Editing a minibinder against DinB

The target is the bacterial damage-inducible protein DinB.

Target sequence: MEPLLVEAFRYNKWANLHLLDVCGSFTDEQLQMTAPGTYGTIASTFFHLVAAEQRYLKRLGRGEPQINERNDPFPGIAALRQHAARSGDELIAIAPNVSPDEAHESHTGREGAVKLYSGVVVIQALHHGNDHRTHICTILGHNGLTYGDMDVWAYGDATGGIVRTGAT

Starting binder sequence: MSEELLKLLKELDEEQSAQIPDDDGFAYDYYHYHFHKLFRQLNAAKTKEQYYQVIEDSSRYFTDEQLAAIIRLVERILQ

Modelled complex:
Amino acid sequence: MEPLLVEAFRYNKWANLHLLDVCGSFTDEQLQMTAPGTYGTIASTFFHLVAAEQRYLKRLGRGEPQINERNDPFPGIAALRQHAARSGDELIAIAPNVSPDEAHESHTGREGAVKLYSGVVVIQALHHGNDHRTHICTILGHNGLTYGDMDVWAYGDATGGIVRTGAT
Amino acid sequence: MSEELLKLLKELDEEQSAQIPDDDGFAYDYYHYHFHKLFRQLNAAKTKEQYYQVIEDSSRYFTDEQLAAIIRLVERILQ
Repeated sequence: MEPLLVEAFRYNKWANLHLLDVCGSFTDEQLQMTAPGTYGTIASTFFHLVAAEQRYLKRLGRGEPQINERNDPFPGIAALRQHAARSGDELIAIAPNVSPDEAHESHTGREGAVKLYSGVVVIQALHHGNDHRTHICTILGHNGLTYGDMDVWAYGDATGGIVRTGAT
Repeated sequence: MSEELLKLLKELDEEQSAQIPDDDGFAYDYYHYHFHKLFRQLNAAKTKEQYYQVIEDSSRYFTDEQLAAIIRLVERILQ
């Protein structure tokens, strides 16, 4: 039996790839669009979203980040899609074996040394993805563009989690 | 908030981000989240009291050096 966390990360990957596909034909001008109350441009938001997944995976003991939105130029939507497919797969793969109470030592600025538990990292990975996908969709709507349906009901329709059983 | 303050805060963000250790990435993620929240809250603030309230509410999330730099920029604009 698959843990529920596996399904959560399957949705996360599905939603990321769907929205990357929506953005895949955007011009550079469209990738630079913003909206009030959001994170940044579509490009910078996606770069941050995908790069952060790799940092979460490193914190969970799974590989090293390959991209760094702090230091690297925007790699383009196609390259981000490849990275998101890989980090999505890795998040799905670790989900059955994550111990939520496993502590990792880390550091914040003001408070110095902290303990960071894997349960919080996992929650952050899911929340962070949804938060920034929402920012990107808000930018699209603010600028009069459509982006399809990426909520969990759309995922269920696409993957068989919602099944039509009556005559129409 | 003035466009000058927004520009100076973006420059400060770049300077402070460059000083954060590149280890497991958490120190950067923690700083980055709280700075962007601070930035958005300062952008929405309209009064001197609101600017200082935003800074006070955020103060625990920054080093003393970061906080001092933020305060100096806000005070320059409020003169």

All structures and outcomes here are computed predictions, and none has been tested by experiment.

Is it true that Arg60Lys would leave binding to the target unaffected?

Prediction: Yes, essentially unaffected. Arg60, in the binder's third helix, forms a salt bridge with target Glu111. Lysine keeps the positive charge but loses that pairing and only grazes target Arg110, which suggests the bridge adds little. The starting design remains the running best.

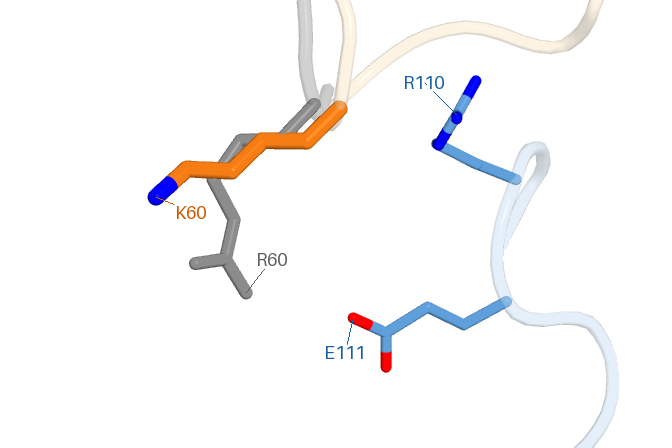
Arg60Lys near target Arg110 and Glu111, with the old side chain gray, the new one orange and target residues blue. Only one of the repeated predictions is pictured each time, with dashes for its possible hydrogen bonds; some don't hold up in repeat predictions, and the text doesn't count them.

Is there any binding benefit from Phe26Gly?

Prediction: None; it is a liability. Phe26, in the binder's second helix, rests against target Ser106, Thr108, Val114 and Leu116. With glycine, the binder cannot be placed reliably on DinB. Removing the ring probably sacrifices hydrophobic packing, and glycine may also destabilize the helix. The edit is dropped.

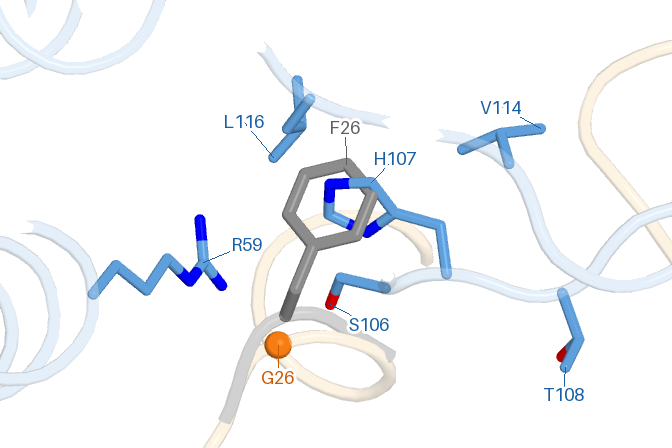
Phe26Gly with target Arg59, Ser106, His107, Thr108, Val114 and Leu116.

Is Asp29Ser worth making in the binder?

Prediction: Probably not; binding is expected to fall. Asp29, in the second helix, lies against target Arg55 and forms a salt bridge with it. Serine is shorter and neutral, so the lost charge pairing is a plausible cause, though this candidate's position on the target is too uncertain to tell. Asp29 stays.

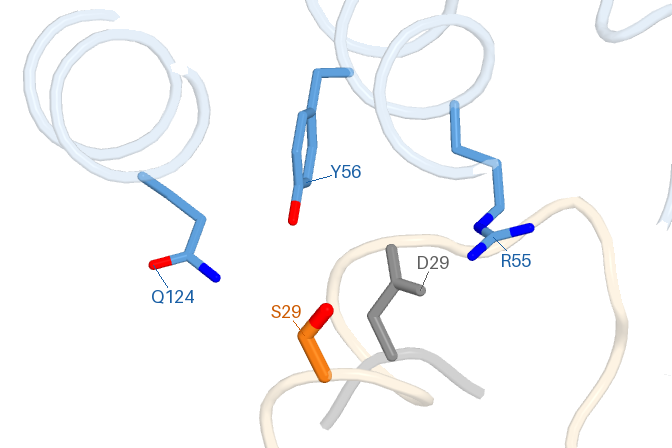
Asp29Ser with target Arg55, Tyr56 and Gln124.

After Phe26Tyr, does the binder bind the target more or less avidly?

Prediction: Less avidly, it seems. Tyrosine adds just a hydroxyl to the ring that meets target Val114 and Leu116, yet no dependable bound arrangement emerges. That partly nonpolar patch may lack room for the hydroxyl, or a hydrogen bond partner for it. The running best is unchanged.

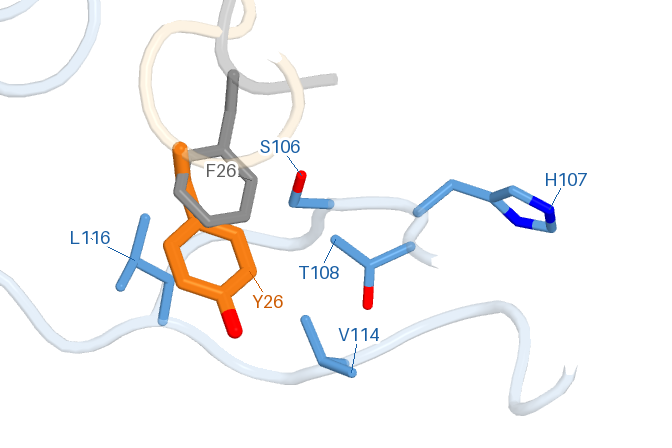
Phe26Tyr with target Ser106, His107, Thr108, Val114 and Leu116.

Thr63Trp would impair recognition of the target: true?

Prediction: Not true; modelled recognition stays steady. Thr63, in the loop after the binder's third helix, sits against target Gly109, and tryptophan does the same. The much larger side chain finds no new partner, so its bulk appears tolerated but unused. Threonine is retained.

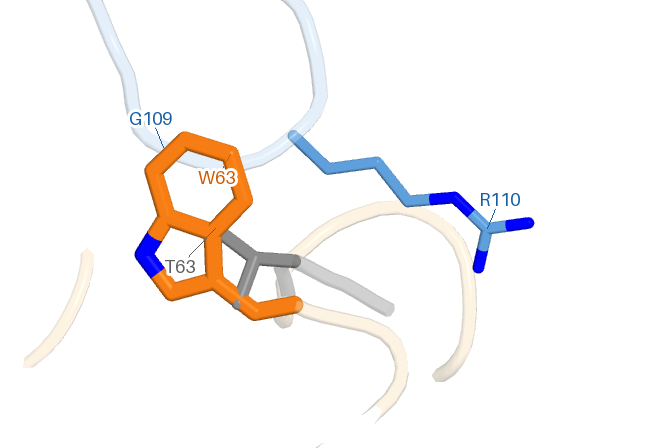
Thr63Trp with target Gly109 and Arg110.

Would Phe26Lys tighten or loosen the grip on the target?

Prediction: Loosen it. A flexible, charged chain replaces the binder's ring beside target Val114 and Leu116, and the way the proteins meet becomes uncertain. Lysine probably covers this patch poorly, and nearby target Arg59 may repel it. The candidate is set aside.

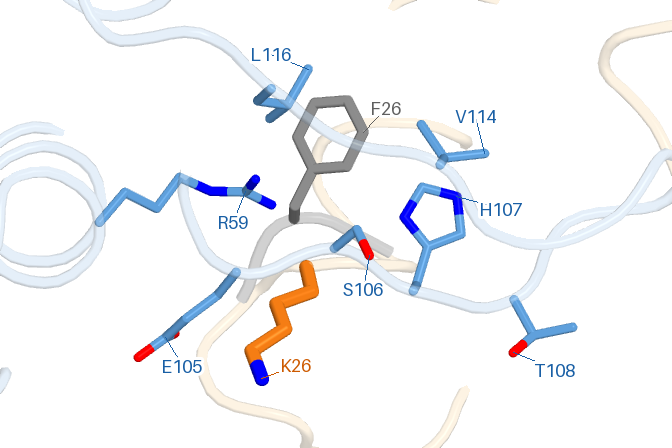
Phe26Lys with target residues including Arg59, Ser106, Thr108, Val114 and Leu116.

Is it true that His32Asp would leave binding unaffected?

Prediction: No, binding is expected to rise. His32, in the binder's second helix, touches target Tyr39 and hydrogen bonds to it. Aspartate preserves those interactions and adds a hydrogen bond to target His48. A compact polar group may fit between these target residues better than a ring does. His32Asp enters the running best.

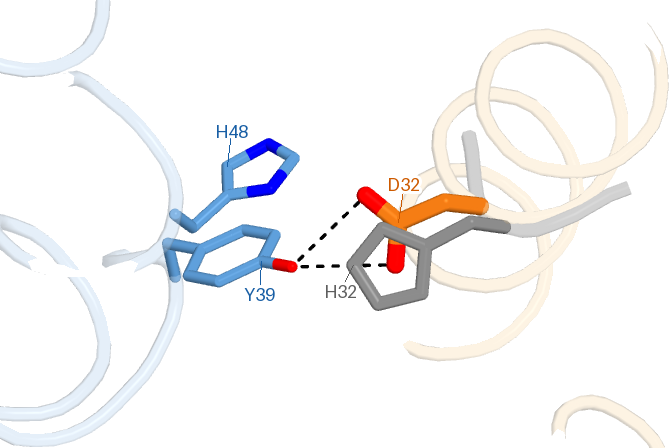
His32Asp with target Tyr39 and His48.

Does Ala27Gln bring any binding benefit?

Prediction: Yes, a computed benefit. Ala27, in the binder's second helix, scarcely reaches target His107. The longer glutamine lies along Thr108 and Gly109 in the same target loop, while binder Arg60 gains a backbone hydrogen bond with target Arg110. Filling this gap may help seat the loop against the binder. Ala27Gln is carried forward with His32Asp.

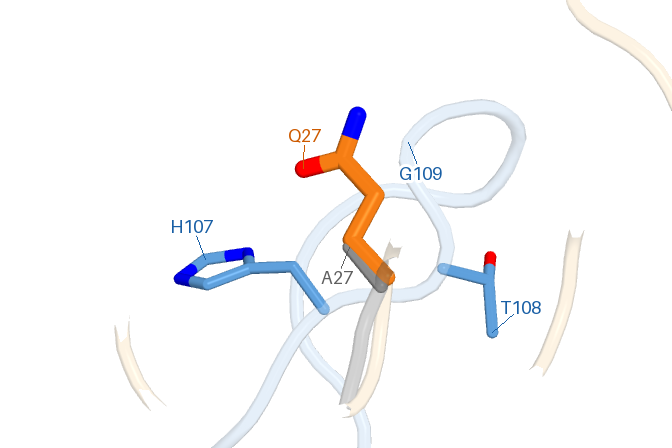
Ala27Gln with target His107, Thr108 and Gly109.

Would His36Ile be worth making?

Prediction: Probably not; binding is expected to fall sharply. Both side chains, on the binder's second helix, contact target Tyr39, but branched isoleucine may match its aromatic surface less well than a flat ring does. Elsewhere, binder Asp24 loses its hold on target Arg59, and binder Gln27 leaves target Thr108. New polar contacts with target Asn71, Arg110 and Glu111 apparently fail to compensate. The edit is dropped.

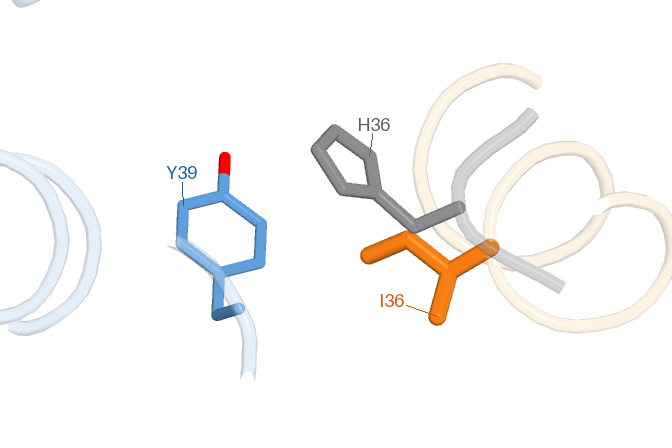
His36Ile with target Tyr39.

After Ser59Met, does the binder hold the target more or less avidly?

Prediction: Apparently neither; computed binding looks unchanged. At this position in the binder's third helix, serine and methionine alike only brush target Arg110, so the added hydrophobic surface probably has little to cover. Binder Gly25 gains a backbone hydrogen bond to target Arg59, and binder Asp64 a salt bridge to target Arg110, without evident benefit. Ser59 stays.

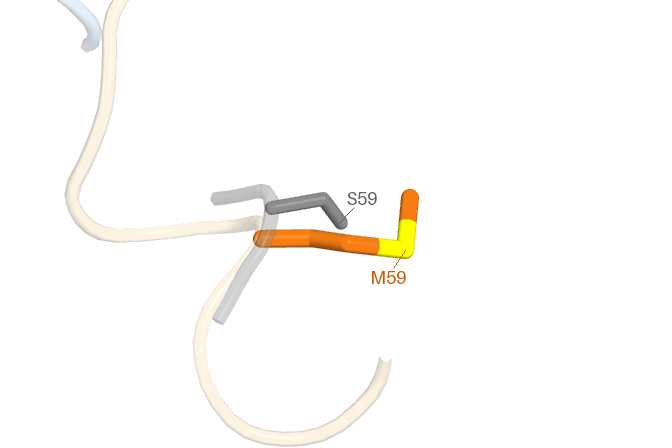
Ser59Met, with no target residue close enough to be drawn.

Asp32Asn would impair recognition of the target: true?

Prediction: Not true; recognition is expected to hold steady. Asparagine keeps the hydrogen bond to target Tyr39 but loses the packing there and the bond to target His48. Binder Asp22 gains a hydrogen bond to target Asn68, while binder Thr63 leaves target Gly109. Neither the negative charge nor the His48 bond therefore seems essential, and the shape that aspartate and asparagine share may matter more. The running best keeps Asp32.

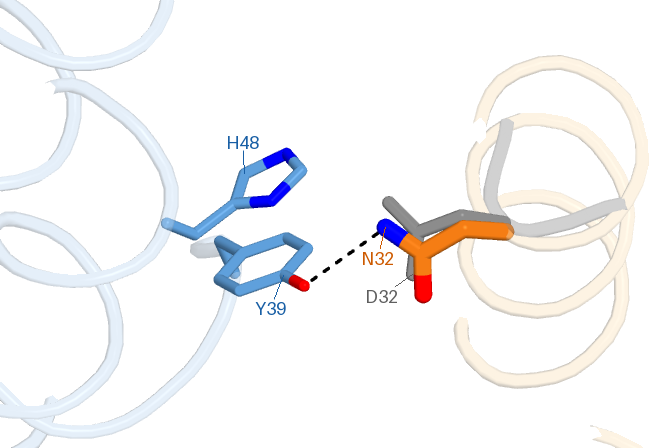
Asp32Asn with target Tyr39 and His48.

Would Gly25Tyr tighten or loosen the binder's grip?

Prediction: Loosen it. Gly25, in the loop before the binder's second helix, makes only glancing contact with target Arg55 and Arg59. Tyrosine settles against target Arg55, Lys58 and Pro65, but binder Asp23 loses its backbone hydrogen bond with Lys58, and binder Asp24 its backbone bond and packing with Arg59. Glycine's small size or flexibility may be what lets this loop lie close, and it is retained.

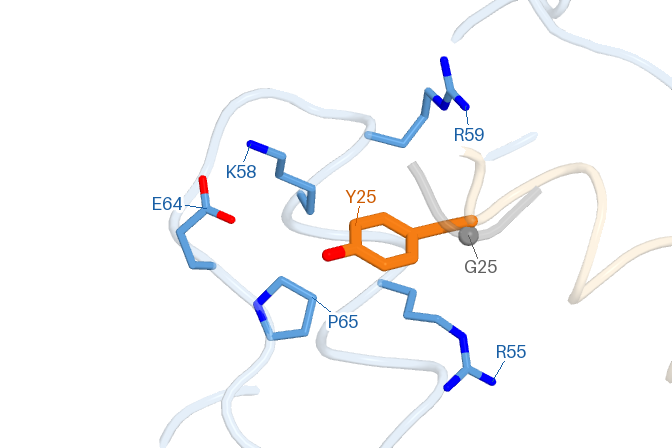
Gly25Tyr with target Arg55, Lys58, Arg59, Glu64 and Pro65.

Is it true that Asp32Ser would leave binding unaffected?

Prediction: No, modelled binding drops steeply. The binder's aspartate hydrogen bonds to target Tyr39 and His48, whereas serine hardly reaches either. Binder Arg60 also loses its backbone bond with target Arg110, although binder Gly25 and Asp64 gain polar contacts. Since neutral asparagine is tolerated, the likely problem is that serine is too short to engage Tyr39. Asp32 stays.

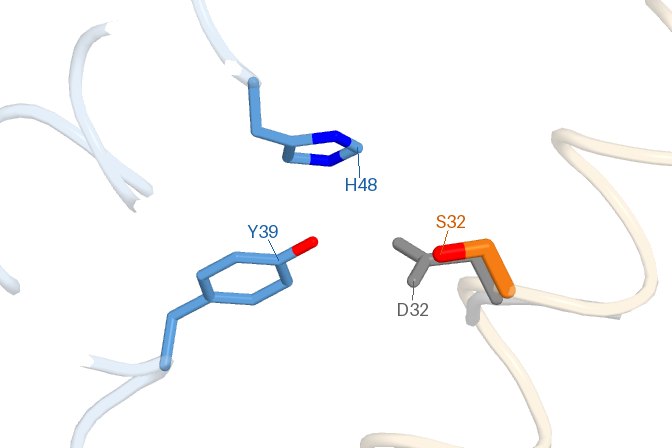
Asp32Ser with target Tyr39 and His48.

Is there any binding benefit from Asp24Ala?

Prediction: None; it is an expected liability. In the binder's loop, Asp24 hydrogen bonds to target Ser106 and meets target Arg59 through packing and a backbone hydrogen bond. Alanine has no lasting contact. Binder Asp23, Phe26 and Gln27 also lose contacts with target Lys58, Arg59 and Thr108, respectively, suggesting that the aspartate positions this whole stretch. The edit is discarded.

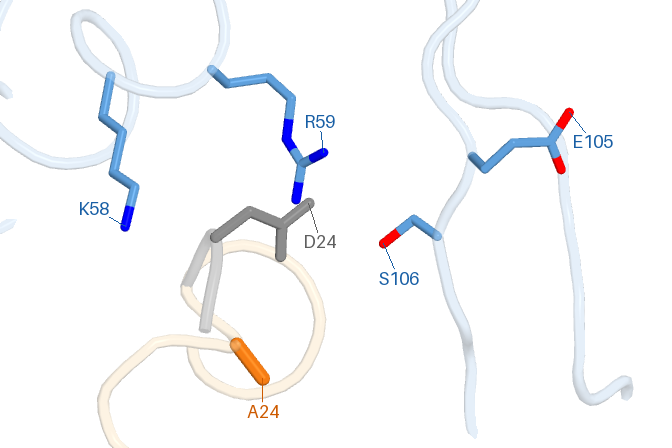
Asp24Ala with target Lys58, Arg59, Glu105 and Ser106.

Is His36Phe worth making in the binder?

Prediction: Probably, yes; a gain in binding is expected. Binder His36 rests only on target Tyr39, while phenylalanine also reaches target Thr38 and His135. Binder Asp22 gains a hydrogen bond to target Asn68, and binder Gly25 a backbone bond to target Arg59. Taken with the isoleucine result, this suggests that the site rewards a broad, flat ring more than hydrophobicity alone. His36Phe joins the running best.

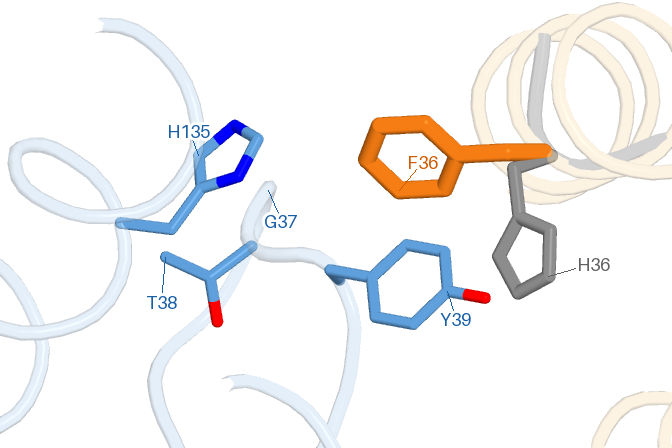
His36Phe with target Gly37, Thr38, Tyr39 and His135.

After Phe26Leu, does the binder bind more or less avidly?

Prediction: Less avidly, it seems. In the running best, Phe26 nestles against target Arg59, Ser106, His107 and Leu116. Leucine contacts target Ser106, Thr108 and Leu116 and makes backbone hydrogen bonds with Ser106 and His107, but leaves Arg59. Binder Asp23 loses its bond to target Lys58, and binder Asp24 its Arg59 packing and Ser106 bond. The smaller side chain may shift the binder at the neighboring loop's expense. Phe26 stays.

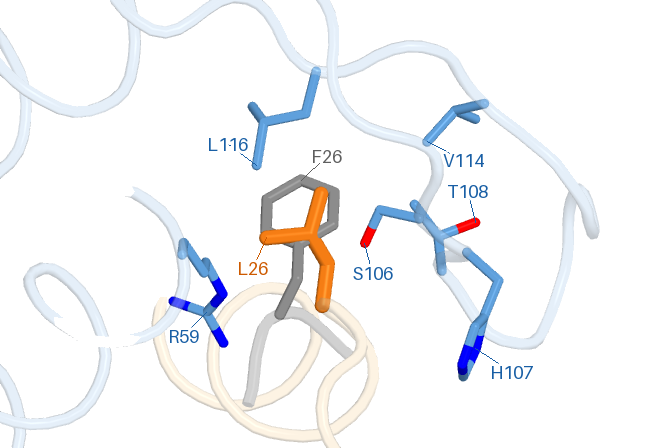
Phe26Leu with target Arg59, Ser106, His107, Thr108, Val114 and Leu116.

Which design comes out best overall?

Prediction: Ala27Gln + His32Asp + His36Phe, which is expected to bind far better than the starting design and has a confidently modelled interface.

Final binder sequence: MSEELLKLLKELDEEQSAQIPDDDGFQYDYYDYHFFKLFRQLNAAKTKEQYYQVIEDSSRYFTDEQLAAIIRLVERILQ

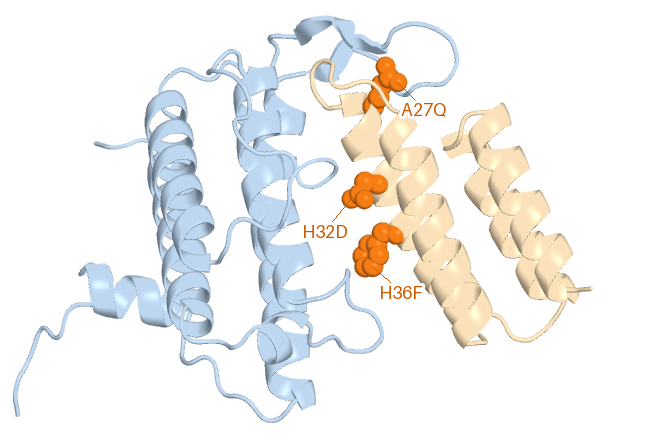
The whole final complex, with DinB pale blue, the binder pale orange and the side chains of Ala27Gln + His32Asp + His36Phe as orange spheres.

What does DinB want from a binder?

The predictions favor an interface built on the binder's second helix and the loop before it. Facing the target's basic Arg55, Lys58 and Arg59, they favor acidic Asp24 and Asp29, with glycine at 25. Binder position 26 prefers phenylalanine against target Ser106 and Leu116, over glycine, tyrosine, lysine or leucine. Beside it, glutamine at 27 reaches the target loop from His107 to Gly109.

Around target Tyr39, the predictions favor a compact hydrogen bonding side chain with enough reach at binder position 32, either aspartate or asparagine, and an aromatic ring at 36, with phenylalanine the best of those tried. They weigh most heavily against serine at 32 and isoleucine at 36, and also against trimming Asp24 or Asp29 or crowding position 25 with tyrosine. The edits tried at binder positions 59, 60 and 63 leave predicted binding about the same.